The target, addiction module toxin RelE: MTYKAQYKASVKKDLRRIDKKEAKKILDIIKSELADNPGKGKMLTGEYSELYLYRVGNYRIVYALLKESILILRIGHRKSIYI

The starting binder, an antibody Fv: VH: EVQLVQSGAEVKKPGASVKVSCKASGYTYRSPAAHWVRQAPGQGLEWIGYINRYINLITYARKFQGRVTMTADTSTSTVYMELSSLRSEDTAVYYCARISVKVPNTLAYWGQGTLVTVSS VL: DVQVTQSPSSLSASVGDRVTITCRSSQSSLSSRGRRRFSWYLHKPGKAPQLLIYEASNRASGVPDRFSGSGSGTDFTLTISSLQPEDFATYYCQQRELFITTFGQGTKVEIK

The site spans a RelE loop carrying the acidic Glu47 and Glu50, with Tyr48 between them, and nearby strands bearing leucines and Arg74. Binder residues are marked H: for the heavy chain or L: for the light, and target residues have no prefix. Numbering runs sequentially along each chain, without an antibody scheme. All structures and binding changes here are computed; none is measured in the lab.

Each variant is compared with the reference, the best design so far, which is initially the starting binder.

H:Arg30 grazes Tyr82, H:Leu57 grazes Lys8, and L:Ser32 hydrogen-bonds to Tyr52. Does a variant combining H:arginine 30 to alanine, H:leucine 57 to tyrosine and L:serine 32 to aspartate outperform the reference?

Prediction: No, it underperforms. It cannot be placed reliably on the target, so contacts offer no explanation, and no single mutation can be blamed.

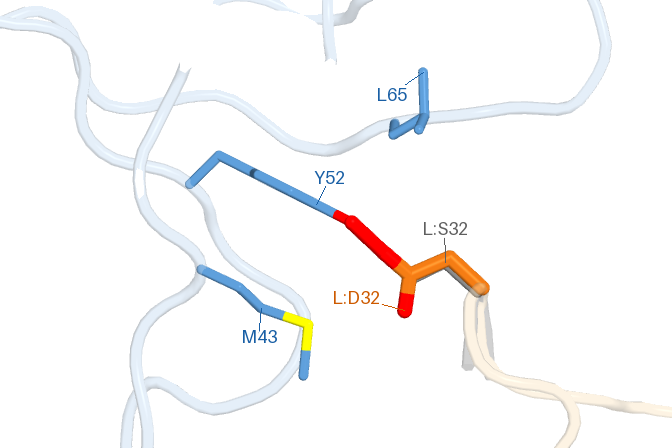
L:serine 32 to aspartate, with the old side chain gray, the new one orange, and target residues Met43, Tyr52 and Leu65 blue. Here and below, any dashes link polar atoms that lie close in one sampled model; only those that persist from model to model count as bonds in the text.

Does binding survive H:arginine 30 to aspartate alone, which reverses the charge of the residue brushing Tyr82?

Prediction: No, it weakens. The pose is again uncertain. The arginine may matter more than its faint contact suggests, perhaps because positive charge suits the acidic loop.

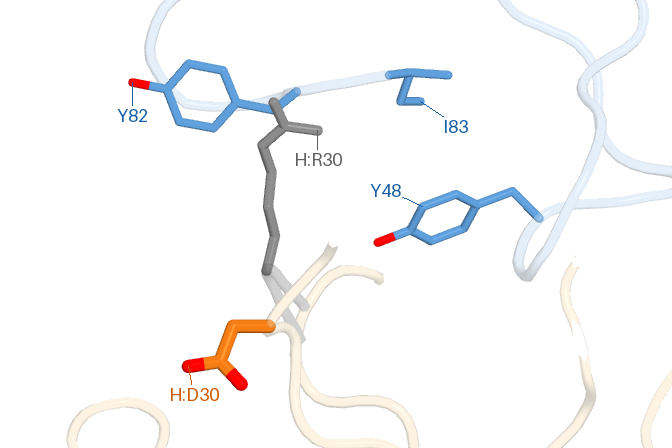
H:arginine 30 to aspartate, overlaid on the earlier pose, with Tyr48, Tyr82 and Ile83.

In CDR-H2, H:Arg53 skims Arg74, H:Ile55 lightly meets Leu51, Val62, Leu73 and Arg74, and H:Asn56 rests against Ser10 and Arg74. With H:arginine 53 to glutamate, H:isoleucine 55 to leucine and H:asparagine 56 to arginine, would the binder hold on more firmly?

Prediction: Yes, more firmly, and all three mutations carry forward. H:Leu55 settles against Tyr48 and Leu51, while H:Glu53 only skims Arg74. H:Arg56 forms a salt bridge with Asp14 and leans on Arg74, though it sits close to the like charges of Arg17 and Arg74. Better hydrophobic fit and the new charge pair may both contribute.

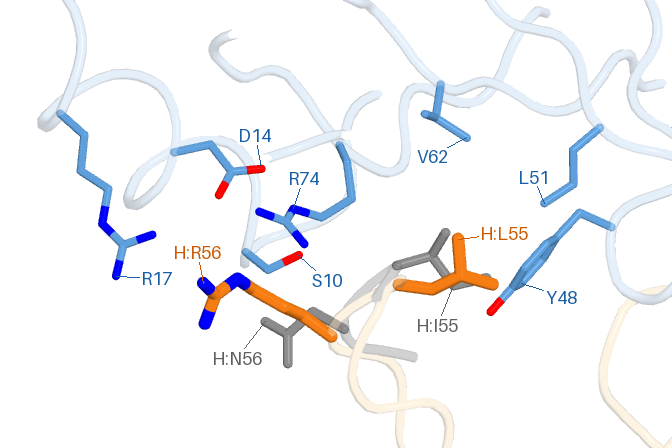
H:isoleucine 55 to leucine and H:asparagine 56 to arginine, with Asp14, Arg17, Tyr48, Leu51 and Arg74.

H:Tyr54 lies against Tyr48 and Ile81 and makes a backbone hydrogen bond to Arg74. Would H:tyrosine 54 to glycine leave the design binding any differently?

Prediction: Yes, more strongly, and this becomes the reference. The backbone bond remains, and H:Asn52 now contacts Tyr48. Removing the ring plausibly lets the loop fit more comfortably against the target.

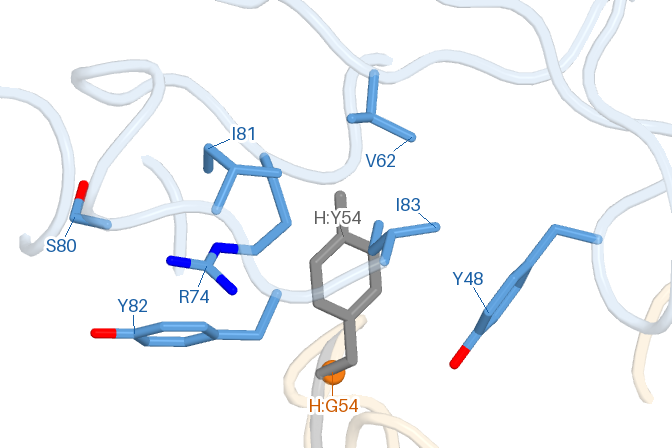
H:tyrosine 54 to glycine, with Tyr48, Arg74, Ile81 and Tyr82.

H:Val101 in CDR-H3 sits just within reach of Gly46 and Glu47. Is the effect of H:valine 101 to glutamate on affinity positive, negative or null?

Prediction: Essentially null, so valine stays. The new carboxylate lies near the like charge of Glu47, yet seems tolerated, perhaps because the position is peripheral.

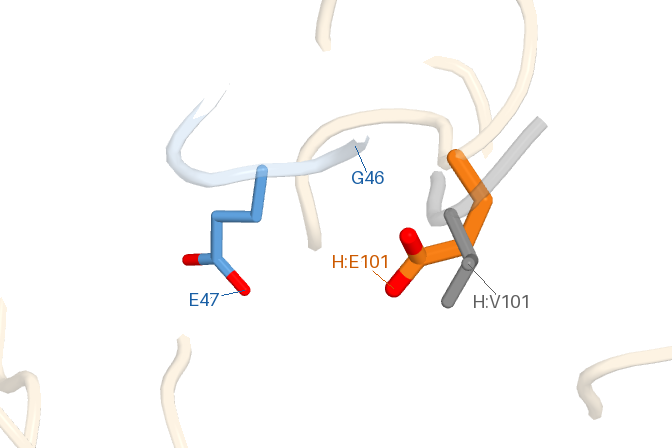
H:valine 101 to glutamate, beside Gly46 and Glu47.

L:Gly34 in CDR-L1 has no lasting contact with RelE. Is it fair to say that L:glycine 34 to alanine beats the reference?

Prediction: No, it falls short. The alanine makes no steady contact either, but the interface rearranges. L:Leu98 reaches Ala64 and L:Phe99 reaches Leu51, while packing is lost between H:Asn52 and Tyr48, H:Ile99 and Glu47, and L:Ser31 and Glu50. Glycine may permit a loop shape that alanine disfavors.

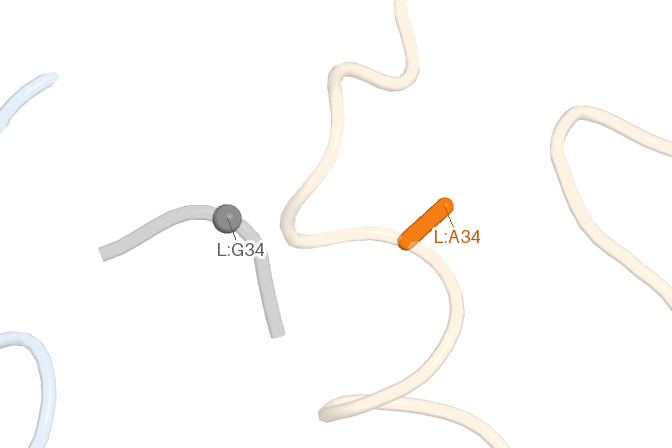
L:glycine 34 to alanine, with the old binder overlaid on the new pose and no target residue near enough to draw.

L:Arg37 forms a salt bridge with Glu50. Does binding come through L:arginine 37 to tyrosine intact?

Prediction: No, it weakens. Tyrosine lies against Glu50 but cannot pair with its charge. L:Phe99 gains contact with Leu51, but H:Asn105 and L:Ser31 lose their interactions with Glu50, and L:Ser32 loses its hydrogen bond to Tyr52. The salt bridge probably steadies this neighborhood.

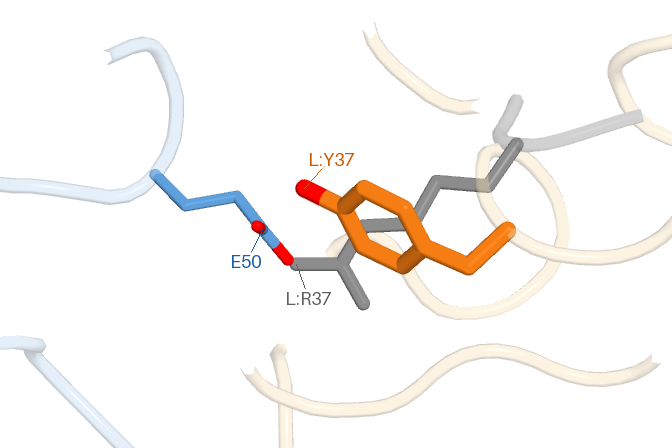
L:arginine 37 to tyrosine, beside Glu50.

H:Pro104 brushes Gly46 and Ser49, while L:Glu97 in CDR-L3 has no stable target contact. Would H:proline 104 to glycine together with L:glutamate 97 to phenylalanine give a firmer hold?

Prediction: Yes, a firmer one, and both are kept. The pose shifts, with L:Phe97 against Leu66 and H:Gly104 making no steady contact. Backbone hydrogen bonds link H:Leu55 to Arg74 and H:Ile58 to Lys8, and H:Val101 closes on Gly46. In exchange, H:Leu55 leaves Leu51, H:Arg98 loses its salt bridge with Glu47, and H:Asn105 loses its bond to Glu50. Covering a leucine with an aromatic ring could help, as could a more flexible CDR-H3; the effects cannot be separated.

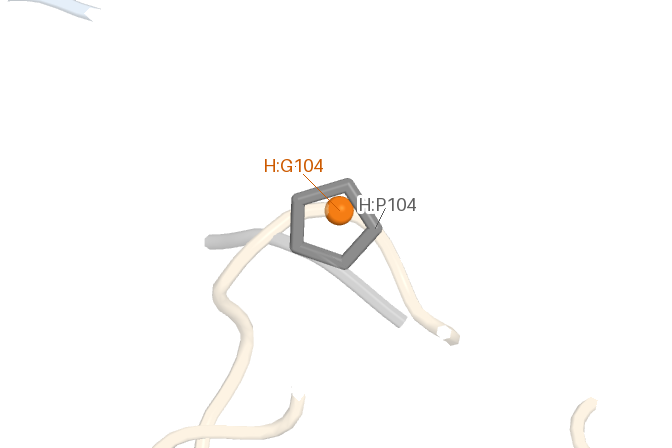
H:proline 104 to glycine, with the old binder overlaid on the new pose and no target residue near enough to draw.

L:Arg33 lies along Met43 and Ser49 and hydrogen-bonds to the backbones of Leu44 and Ser49. Would L:arginine 33 to leucine change how well the design binds?

Prediction: No, hardly at all, and arginine stays. Leucine contacts Met43 and Glu50, and L:Ser31 gains a hydrogen bond to Glu50. The bond from H:Asn105 to Ser49 and the salt bridge from L:Arg96 to Glu50 disappear. Gains and losses seem to balance.

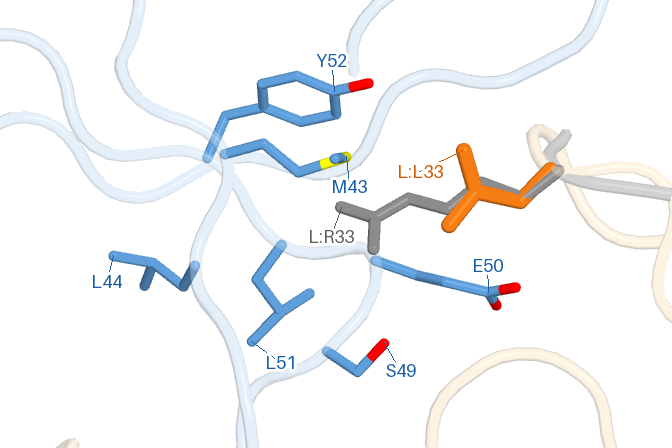
L:arginine 33 to leucine, with Met43, Leu44, Ser49 and Glu50.

H:Asn52 hydrogen-bonds to Tyr48. Is the effect of H:asparagine 52 to tryptophan on affinity positive, negative or null?

Prediction: About null, leaving the reference unchanged. Tryptophan hydrogen-bonds to Glu47 and spreads over Glu47, Tyr48 and Leu51. Meanwhile L:Phe99 loses Leu51, and H:Thr59 replaces H:Ile58 in bonding to Lys8. The large ring may simply trade existing interactions for its own.

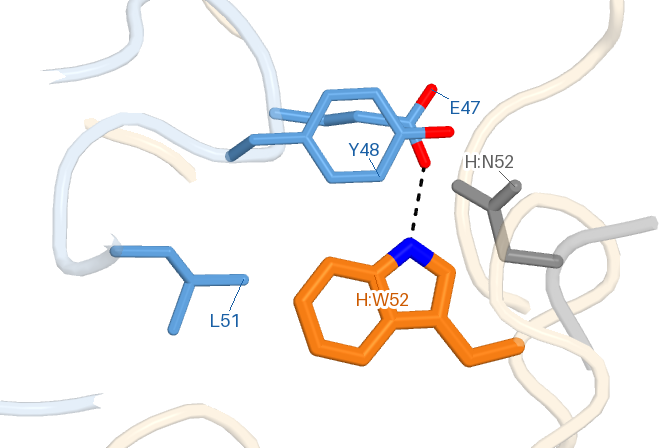
H:asparagine 52 to tryptophan, with Glu47, Tyr48 and Leu51.

H:Arg56 now makes a backbone hydrogen bond to Arg74 despite their like charges, L:Arg96 pairs with Glu50, and L:Phe99 covers Leu51. Does combining H:arginine 56 to tyrosine, L:arginine 96 to lysine and L:phenylalanine 99 to serine outperform the reference?

Prediction: No, it underperforms by a wide margin. H:Tyr56 rests on Arg74, but neither L:Lys96 nor L:Ser99 keeps hold of the target. New links from H:Thr59 to Lys8 and H:Arg98 to Glu47 do not compensate. Losing both charge pairing and hydrophobic contact in CDR-L3 is a likely cause, though no mutation is tested alone.

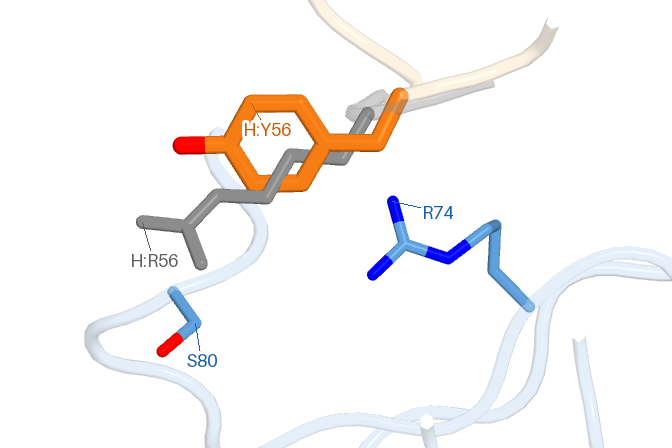
H:arginine 56 to tyrosine, with Arg74 and Ser80.

H:Pro32 in CDR-H1 makes no consistent contact with RelE. Does binding survive H:proline 32 to leucine intact?

Prediction: Yes, and it improves, giving a new reference. Leucine has no steady contact either, but H:Arg98 regains its salt bridge with Glu47, and the charge of H:Arg56 no longer crowds Arg74. The benefit looks indirect: releasing proline's backbone constraint may let neighboring loops adjust.

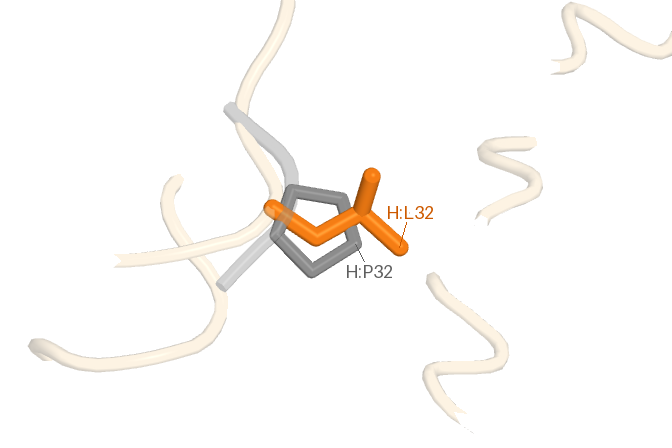
H:proline 32 to leucine, with no target residue near enough to draw.

H:Ala33 has no regular target partner, H:Ile99 rests on Glu47, and L:Arg37 pairs with Glu50. With H:alanine 33 to valine, H:isoleucine 99 to proline and L:arginine 37 to tyrosine, would the binder grip more firmly?

Prediction: No, less firmly. H:Val33 just reaches Glu47, H:Pro99 loses that contact, and L:Tyr37 touches Glu50 with a hydrogen bond in place of the salt bridge. L:Ser32 bonds to the Leu65 backbone, L:Phe99 moves from Leu51 to Leu73, and H:Asn52 loses its bond to Tyr48. The tyrosine is a suspect, given its earlier result alone.

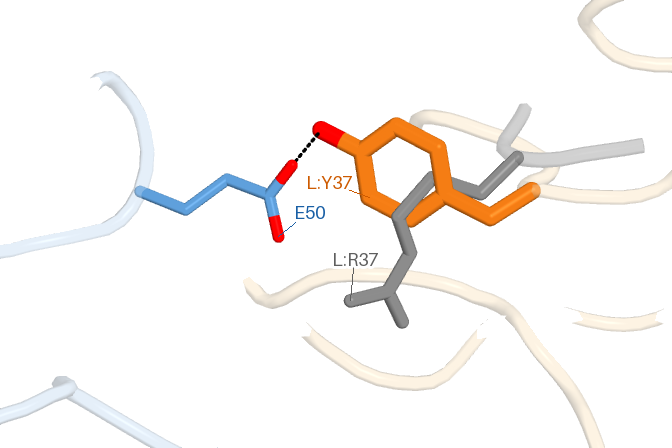
L:arginine 37 to tyrosine, with Glu50.

H:Leu57 sits against Lys8. Would H:leucine 57 to isoleucine leave the design binding any differently?

Prediction: No, essentially no differently, so leucine stays. Isoleucine contacts Leu73 and Arg74 instead, and H:Arg56 presses against Arg74, bringing their charges together again. Added packing may be offset by repulsion.

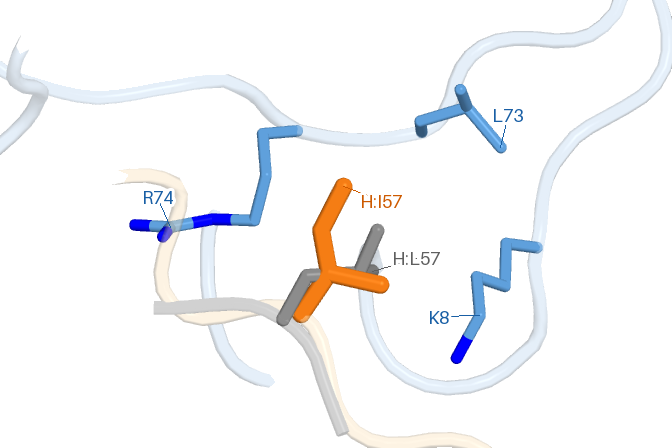
H:leucine 57 to isoleucine, with Lys8, Leu73 and Arg74.

Neither H:Ala33 nor H:Lys102 steadily touches RelE, whereas L:Arg37 bridges to Glu50. Is the combined effect of H:alanine 33 to valine, H:lysine 102 to serine and L:arginine 37 to tyrosine on affinity positive, negative or null?

Prediction: Negative. H:Val33 grazes Glu47, H:Ser102 finds no partner, and L:Tyr37 merely lies against Glu50. Again L:Ser32 bonds to the Leu65 backbone and L:Phe99 swaps Leu51 for Leu73. The lost salt bridge is the simplest explanation, although the other mutations may contribute.

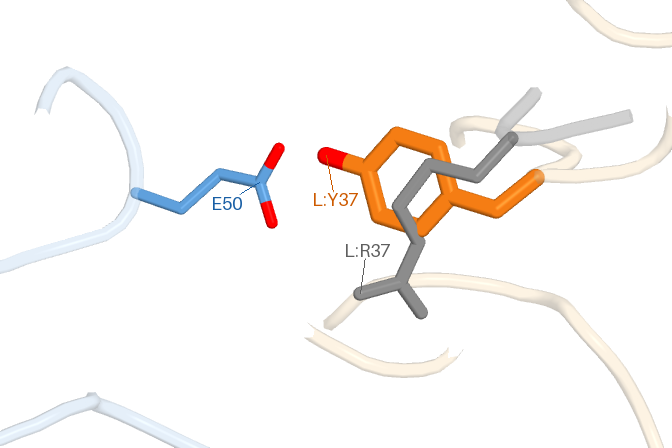
L:arginine 37 to tyrosine, next to Glu50.

H:Gly54 now shares a backbone-to-backbone hydrogen bond with Tyr82. Is it fair to say that H:glycine 54 to leucine outperforms the reference?

Prediction: No, it underperforms. Leucine contacts Tyr48, but the Tyr82 bond goes, as does the salt bridge from H:Arg98 to Glu47; H:Thr59 gains a bond to Lys8. Since glycine fares better than both tyrosine and leucine, close backbone approach seems more valuable here than side-chain packing.

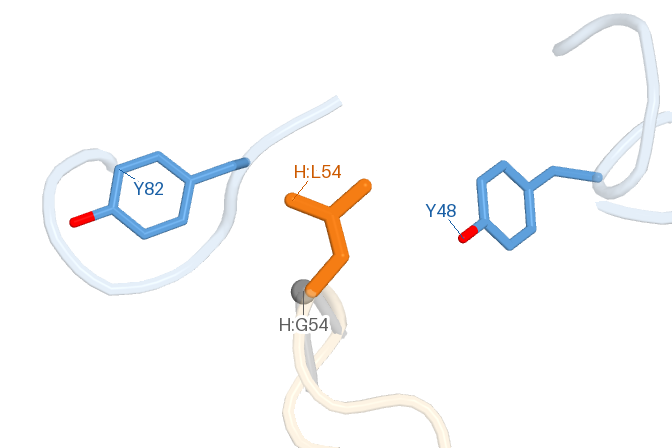
H:glycine 54 to leucine, with Tyr48 and Tyr82.

H:Ile99 contacts Glu47, and L:Arg37 pairs with Glu50. Does binding withstand H:isoleucine 99 to proline plus L:arginine 37 to tyrosine?

Prediction: No, it weakens. Proline lets go of Glu47, tyrosine offers Glu50 only packing, and H:Ser31 loses its hydrogen bond to Tyr48. This fits a need for positive charge at L:37, while the proline's own cost remains unknown.

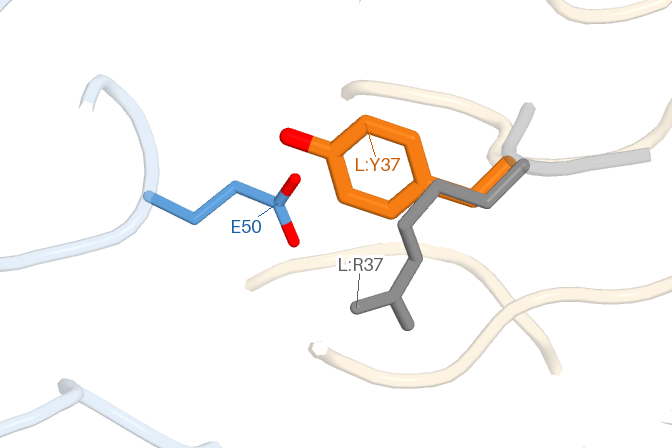
L:arginine 37 to tyrosine, shown with Glu50.

Would L:arginine 37 to lysine, at that same salt bridge with Glu50, make the binder hold on more firmly?

Prediction: No, about as firmly as before, and arginine stays. Lysine preserves the salt bridge, and L:Ser32 gains a bond to the Leu65 backbone. Set beside the tyrosine variants, this suggests that the charge matters more than arginine's particular shape.

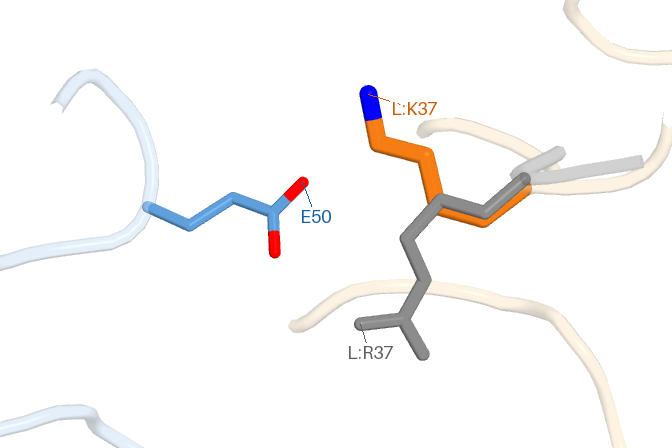
L:arginine 37 to lysine, beside Glu50.

The best design overall is the reference established by H:proline 32 to leucine, and it is predicted to bind far better than the start, with a confidently modelled interface. It also carries H:Glu53, H:Gly54, H:Leu55, H:Arg56, H:Gly104 and L:Phe97.

Its sequence: VH: EVQLVQSGAEVKKPGASVKVSCKASGYTYRSLAAHWVRQAPGQGLEWIGYINEGLRLITYARKFQGRVTMTADTSTSTVYMELSSLRSEDTAVYYCARISVKVGNTLAYWGQGTLVTVSS VL: DVQVTQSPSSLSASVGDRVTITCRSSQSSLSSRGRRRFSWYLHKPGKAPQLLIYEASNRASGVPDRFSGSGSGTDFTLTISSLQPEDFATYYCQQRFLFITTFGQGTKVEIK

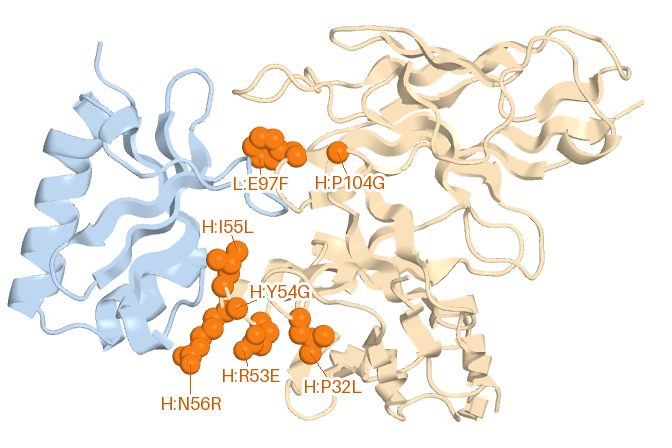
The whole final complex, with RelE pale blue, the binder pale orange, and side chains that differ from the start as orange spheres.

What does RelE want from a binder? The predictions favor positive side chains facing its acidic loop: H:Arg98 at Glu47, and L:Arg96 plus arginine or lysine at L:37 at Glu50. Between those glutamates, Tyr48 takes hydrogen bonds from the small polar H:Ser31 and H:Asn52 and packs with H:Arg30, which also bonds to Thr45.

They also favor hydrophobic residues in CDR-L3, with L:Phe97 on Leu66, L:Leu98 on Ala64 and L:Phe99 on Leu51. CDR-H2 works largely through backbone hydrogen bonds to Lys8, Arg74 and Tyr82, with glycine at H:54 and H:Leu55 lying against Tyr48 and Ile83. Behind the contact surface, leucine is preferred to proline at H:32 and glycine to alanine at L:34, probably for loop shape. H:52, H:57, H:101 and L:33 each tolerate the replacement tried there alone, without a predicted gain.

The predictions argue against a bulky side chain at H:54, aspartate at H:30 and tyrosine at L:37. Less certainly, because the evidence comes from combined mutations, they also argue against stripping CDR-L3 of its salt bridge and its aromatic contact with Leu51.